User: The target is dephospho-CoA kinase from Eubacteriales, the enzyme that completes coenzyme A synthesis. Where does this 89-residue minibinder sit on it?

Target: MTIIGVTGGIGAGKSTVSAILKEMGAEVIDADWLTRMVTQPGESAWKEIIACFGQDILLPDQTLDRKKLAGIVFNSEEKRKELEKIIHGRVIQEMKKRINDLSTSGYDGIVVLDVPIPVREGFLDIVDTVWVVVCPDEERIRRVMARSGIDRTDAERRIRSQLSQEEYIRLADAVIENHGDLASLRQKVLSLLQDAKA

Starting binder: MEYRYDLDSEDDVLPLVRPMLFLEREFGMSEEAVARFAKGLAKGVTEEQLEEAFYAEFREEQGPDADEDEIRRLARNKAAVFHEYLQER

Computed backbone of the complex, before any changes:
Amino acid sequence: MTIIGVTGGIGAGKSTVSAILKEMGAEVIDADWLTRMVTQPGESAWKEIIACFGQDILLPDQTLDRKKLAGIVFNSEEKRKELEKIIHGRVIQEMKKRINDLSTSGYDGIVVLDVPIPVREGFLDIVDTVWVVVCPDEERIRRVMARSGIDRTDAERRIRSQLSQEEYIRLADAVIENHGDLASLRQKVLSLLQDAKA
Amino acid sequence: MEYRYDLDSEDDVLPLVRPMLFLEREFGMSEEAVARFAKGLAKGVTEEQLEEAFYAEFREEQGPDADEDEIRRLARNKAAVFHEYLQER
């Protein structure tokens, strides 16, 4: 079983690469999805947050009241750290559980960890190799504009406010260049998988 | 809930910047949404104060071999974005 970490900056096409890998038979674990999942009513992080912060931070539908939590974290660094530890800890625990379940079921294929920010603990210490998706600035701008419904100036501002692609590349064992052509991207992914088998 | 940071030029605004980054990163709130929520708490905060706080936080995150020019650029750009949203009507 091989664990590939897939990451990249805003608008680079990280999720497209993960989707291609899934079509090729990989098991994809999406870190953003896990964060939303563990904070849903009845889930592990949700229960722990209520135990620490009380039921007043719930909306009528039992989801977390993001406005109340924002107010709490702005007023207490201690509570912000506690909330961060709960969420991060439960996401890592869930990632490791899913990986272990695949391993004990006899799965020997590819597992993809898809993360927006490549942290040391909970990503770099779990994966066997890191793939970084990069994209020319013009294509990144177009994707951010389309996804968020914002103009070019705002899209450029968001890209400039994030970690540069150069910083992501420093973490990479392989770099995937996404020029917007899906067929070319599929061929690059296939080539990297064939190299891993060699 | 009216909680105000000291706005003199020597005051540390890390207690503002750290929650803003947390909400963006961990709760998936947009920079605009985070800034609008923080607007009353951040009255009088300058772009320079934000830049220095973002720089300090990013420097701590990146470790000893980090590219200081890149961290400064990132902090400056981040501060500009948040300060603009904090000034919106």

Model: The binder's helices 1 and 2 cover a hydrophobic patch around target A70, V73 and F74, bordered by E77, R80 and E84. Its helix 4 meets a more polar stretch, from target R157 to E167. All structures and outcomes here are computed predictions, plausible but unverified by experiment.

User: What do E26K and K78P do to the starting binder?

Model: The pair is predicted to be severely damaging. Binder E26 lies near the like-charged target E84, and K78 rests against target S161, but the mutant cannot be placed reliably. Proline may disrupt helix 4, although its effect is not separated from the charge reversal.

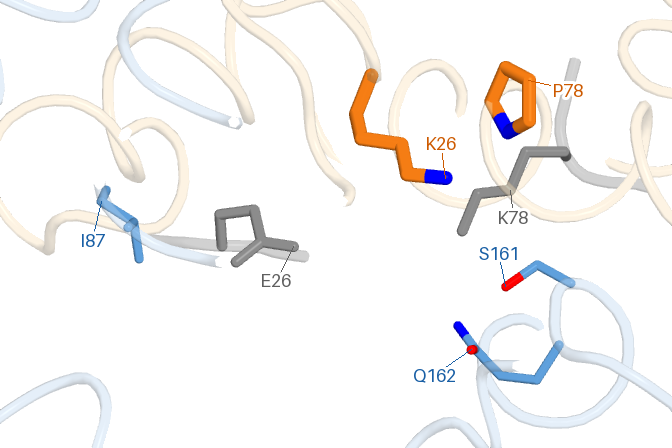
E26K and K78P are overlaid on the earlier pose near target I87, S161 and Q162, with old side chains gray, new ones orange and target residues blue. Only one of the repeated predictions is pictured each time, with dashes for its possible hydrogen bonds; some don't hold up in repeat predictions, and the text doesn't count them.

User: What about Y3L with L23A?

Model: Predicted affinity is essentially unchanged, so the start remains the incumbent. Binder Y3, in a loop, touches target N75, while L23 in helix 1 covers target A70, V73 and F74. Neither replacement keeps a lasting contact, and binder F27 loses target I87. The contacts do not explain why this costs so little.

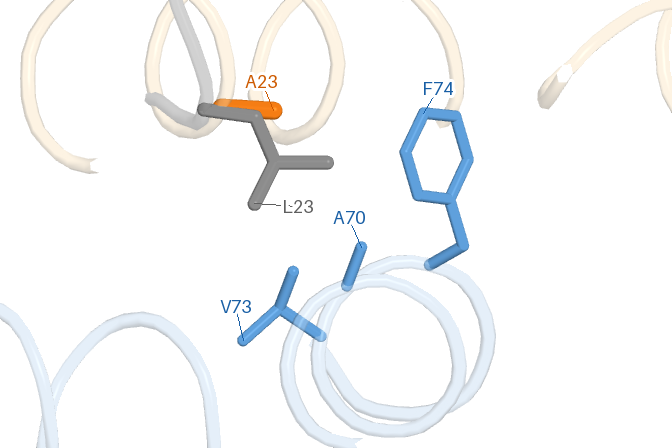
L23A is shown beside target A70, V73 and F74.

User: How do P19G and N77L fare?

Model: The modelled interface deteriorates. Binder P19 sits against target V73, F74 and R80, and binder N77 hydrogen-bonds to the backbone of target R160. The mutant has no dependable placement. Glycine may loosen helix 1, and leucine's side chain cannot form that hydrogen bond, so either could contribute.

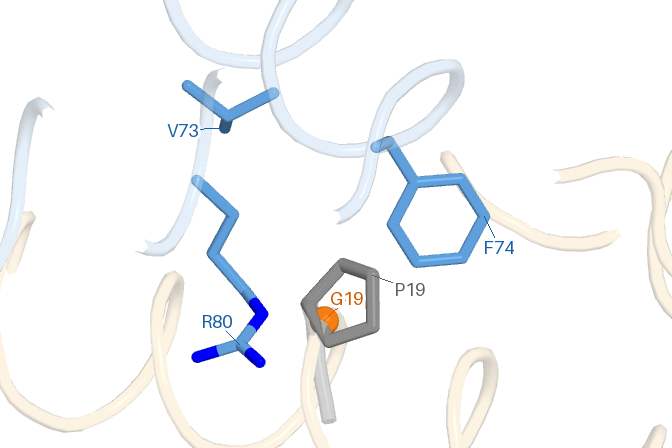
P19G appears with target V73, F74 and R80.

User: And P15E with L23M?

Model: Predicted affinity increases, making this mutant the incumbent. In helix 1, P15 has no persistent partner, whereas E15 reaches target E77, despite their like charges. M23 keeps target A70 and V73 but loses F74, and binder E70 eases away from target E167. These contacts offer no clear reason for the gain.

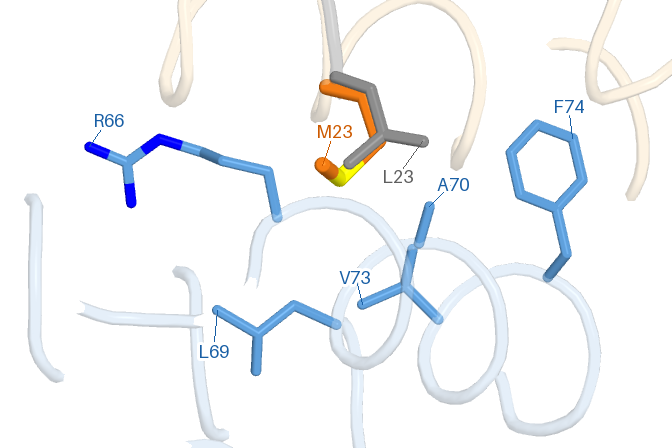
L23M is drawn among target R66, L69, A70, V73 and F74.

User: What does E60K do alone?

Model: It is predicted to be tolerated, with no appreciable change, and is not carried forward. Neither glutamate nor lysine at this helix 3 position engages the target steadily, which probably explains why the charge matters little.

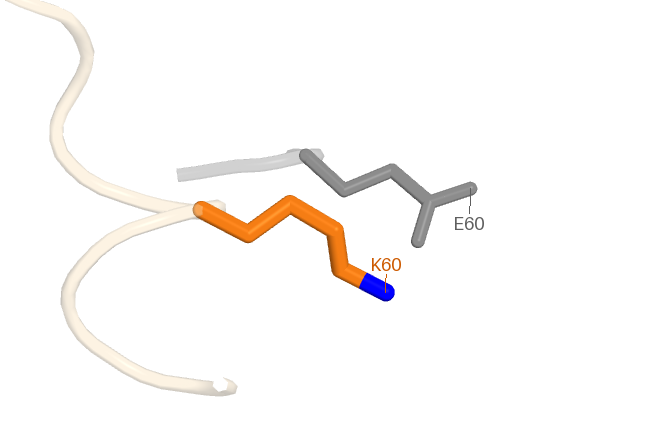
E60K is shown with no target residue close enough to draw.

User: What happens with F22H, E31D and E84A?

Model: Predicted affinity decreases sharply. In the incumbent, F22 of helix 1 lies against target V73, R80, L83 and E84. Binder E31 in helix 2 hydrogen-bonds to target S161, and the binder's own E84, in helix 4, forms a salt bridge with target R157. The mutant finds no convincing position, perhaps because it disturbs both parts of the site at once.

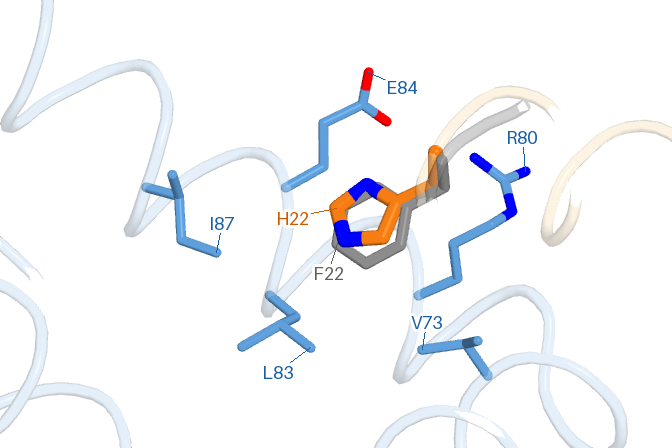
F22H is overlaid on the earlier pose beside target V73, R80, L83 and E84.

User: How about F27Y, F37H and E70Q?

Model: The modelled interface deteriorates greatly, leaving the binder's placement uncertain. F27 in helix 1 nestles among target R66, L69, L83 and I87, and F37 in helix 2 covers target A70, G71 and F74. Binder E70 only grazes target E167. Burying a tyrosine hydroxyl among mostly nonpolar neighbours could be costly, but that substitution is not isolated.

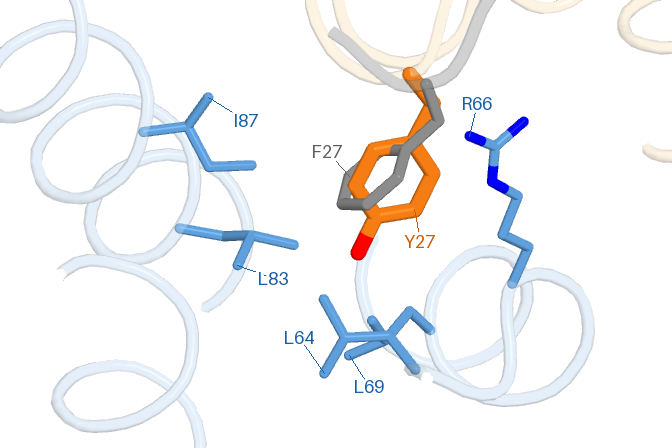
F27Y appears among target L64, R66, L69, L83 and I87.

User: What comes of P19V, L41F, K78R and V81D?

Model: The set is predicted to be advantageous and gives a new incumbent. In helix 4, V81 merely touches target R157, whereas D81 adds salt bridges to R157 and R160 and a hydrogen bond to S161. Binder R78 meets that serine more fully than lysine does. V19 keeps proline's partners, and F41 in helix 2 extends from target F74 to N75.

Elsewhere, binder E15 gains a salt bridge to target R80, while binder Q62 and D65 reach target L163 and R170, respectively. Aspartate between two arginines is an attractive explanation, though the credit belongs to the group.

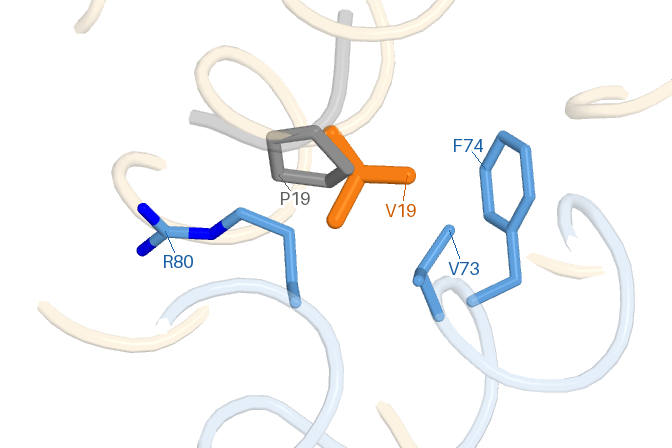
P19V is shown against target V73, F74 and R80.

User: And E15L, R18M, G28M and L74E?

Model: This mutant is predicted to be highly damaging, and no trustworthy complex emerges. E15L removes the carboxylate that pairs with target R80, which binder R18 also leans on. L74E puts a charge where helix 4 meets target S161 and Q162, while loop residue G28 has no regular contact to lose. The cause could lie with any of them.

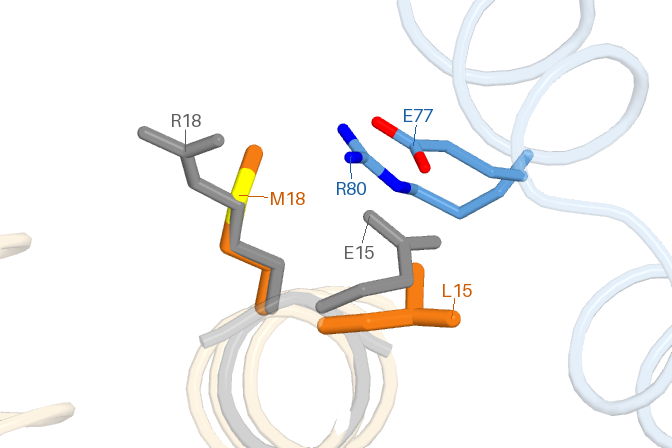
E15L and R18M are overlaid on the earlier pose near target E77 and R80.

User: What does M23L do by itself?

Model: Predicted affinity increases, and the restored leucine joins the incumbent. Both side chains touch target A70 and F74, and the recent contacts of binder Q62 and D65 disappear, so the contacts do not explain it. The less flexible leucine may fit the patch better. This also suggests that P15E drives the earlier gain with L23M, although the background differs.

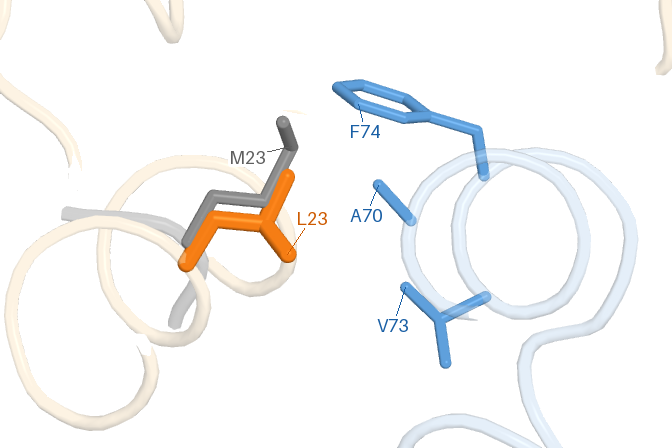
M23L is drawn beside target A70, V73 and F74.

User: What about R4N, R25L and F27D?

Model: There is a large decrease in predicted affinity, and the docking becomes unreliable. Binder R4, in a loop, has no stable partner, and R25 in helix 1 only brushes target I117, but F27 rests on target R66 and L69. Exchanging that ring for a small charged group is the likeliest cause, consistent with the mutant containing F27Y.

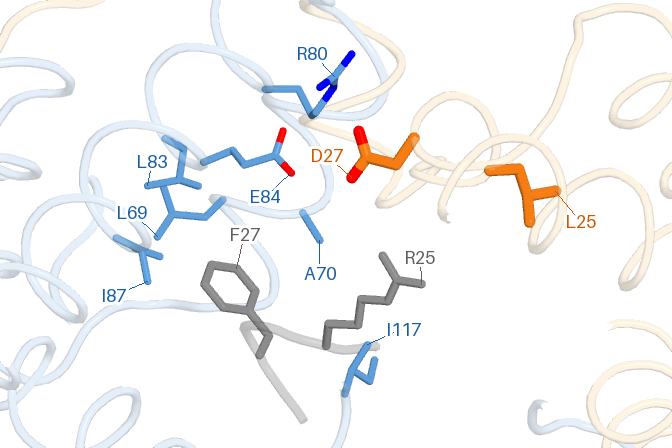
F27D and R25L are overlaid on the earlier pose near target L69, L83, I87 and I117.

User: How do L74M, E84F and Y85I fare?

Model: Together these helix 4 substitutions are predicted to be damaging. M74 keeps target Q162 and L163 but loses S161. F84 gives up the salt bridge to target R157, and I85 loses tyrosine's faint contact with that arginine. Helix 1 gains packing against target V73 and I87, but binder E26 approaches the like-charged target E84. The missing salt bridge plausibly contributes.

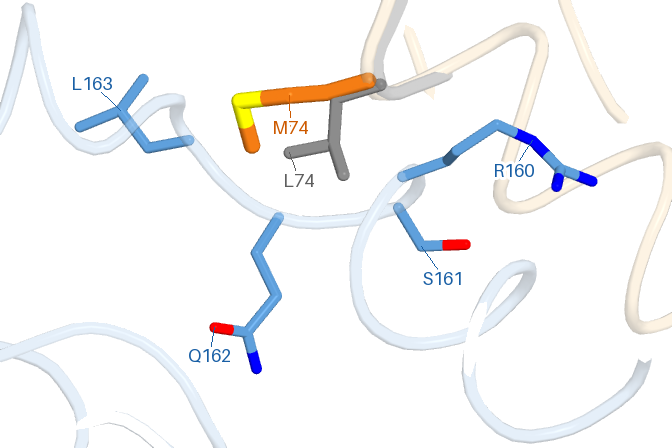
L74M appears with target R160, S161, Q162 and L163.

User: What happens with Y3R, F22V and F37E?

Model: The modelled interface improves, and this becomes the incumbent. Y3 has no steady contact at this stage, whereas R3 meets target N75 and makes a backbone hydrogen bond. V22 touches target R80 and E84, instead of phenylalanine's L83, E84 and I87, and binder F27 picks up L83. E37 retains only target A70, losing K67, G71 and F74. Neither replaced phenylalanine appears essential here, though the source of the gain is unresolved.

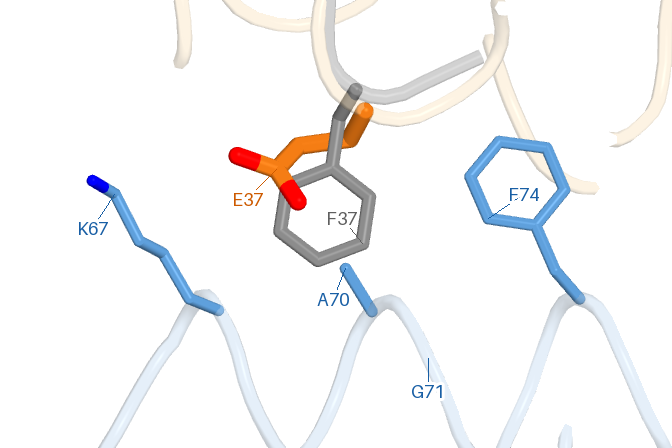
F37E is shown beside target K67, A70, G71 and F74.

User: And E15K with E26L?

Model: Predicted affinity decreases. In the incumbent, these helix 1 glutamates form salt bridges, E15 with target R80 and E26 with target R120. K15 still touches target E77, and L26 lies against target E84 and I87, but both bridges are gone. Packing apparently does not compensate for the lost charge pairing.

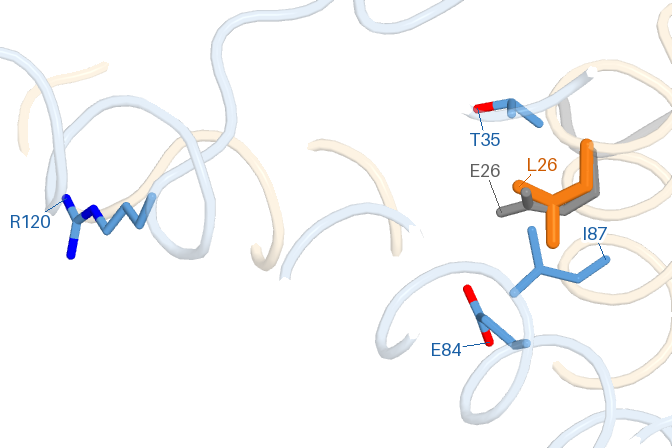
E26L is drawn with target T35, E84, I87 and R120.

User: What comes of R18W, M20I, A66R and D67H?

Model: The modelled interface deteriorates markedly. In helix 1, W18 touches target E84 instead of R80, while I20 keeps target F74. In the loop before helix 4, R66 turns a glancing contact with target E167 into a salt bridge and a hydrogen bond, and H67 removes a like charge near it.

However, binder R3 loses target N75, and binder Y5 loses its hydrogen bond to the backbone of target F74. New packing by binder Y5, F27 and M29 suggests a shifted fit, whose cost may outweigh the local gains.

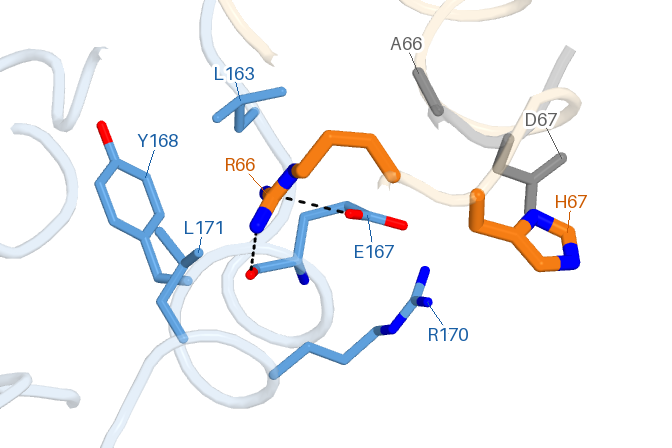
A66R and D67H appear near target L163, E167, R170 and L171.

User: Which design is best overall?

Model: It is the incumbent carrying Y3R, P15E, P19V, F22V, F37E, L41F, K78R and V81D, whose modelled interface is far better than the starting one.

Its sequence: MERRYDLDSEDDVLELVRVMLVLEREFGMSEEAVAREAKGFAKGVTEEQLEEAFYAEFREEQGPDADEDEIRRLARNRAADFHEYLQER

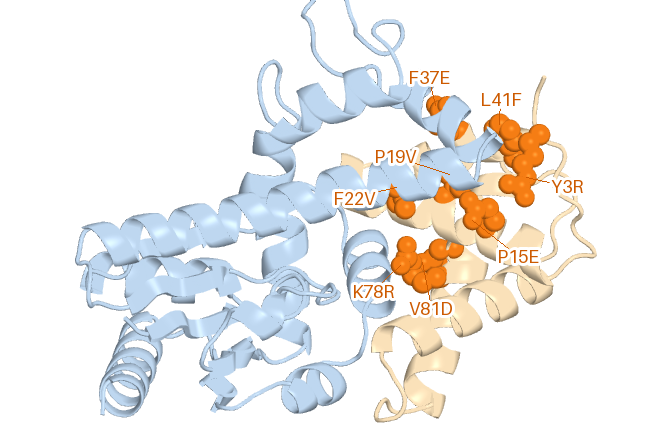
The whole final complex shows the target in pale blue and the binder in pale orange, with side chains that differ from the start as orange spheres.

User: What does this target want from a binder?

Model: The predictions favor nonpolar side chains around target F74, supplied by binder L16, V19, M20, L23, A38 and F41, with F27 against target L69 and L83. At binder position 23, leucine is preferred to methionine, while positions 22 and 37 need not be aromatic.

They also favor acidic residues facing the target's arginines: binder E15 with R80, E26 with R120, D81 with R157 and R160, and E84 with R157. Hydrogen bonds from binder R3, Y5, R73 and N77 support these two regions.

The predictions argue against removing those acids, making position 27 polar, replacing R18 or L74, and introducing proline or glycine into the contacting helices. Each of these cautions is inferred from substitutions made in combination.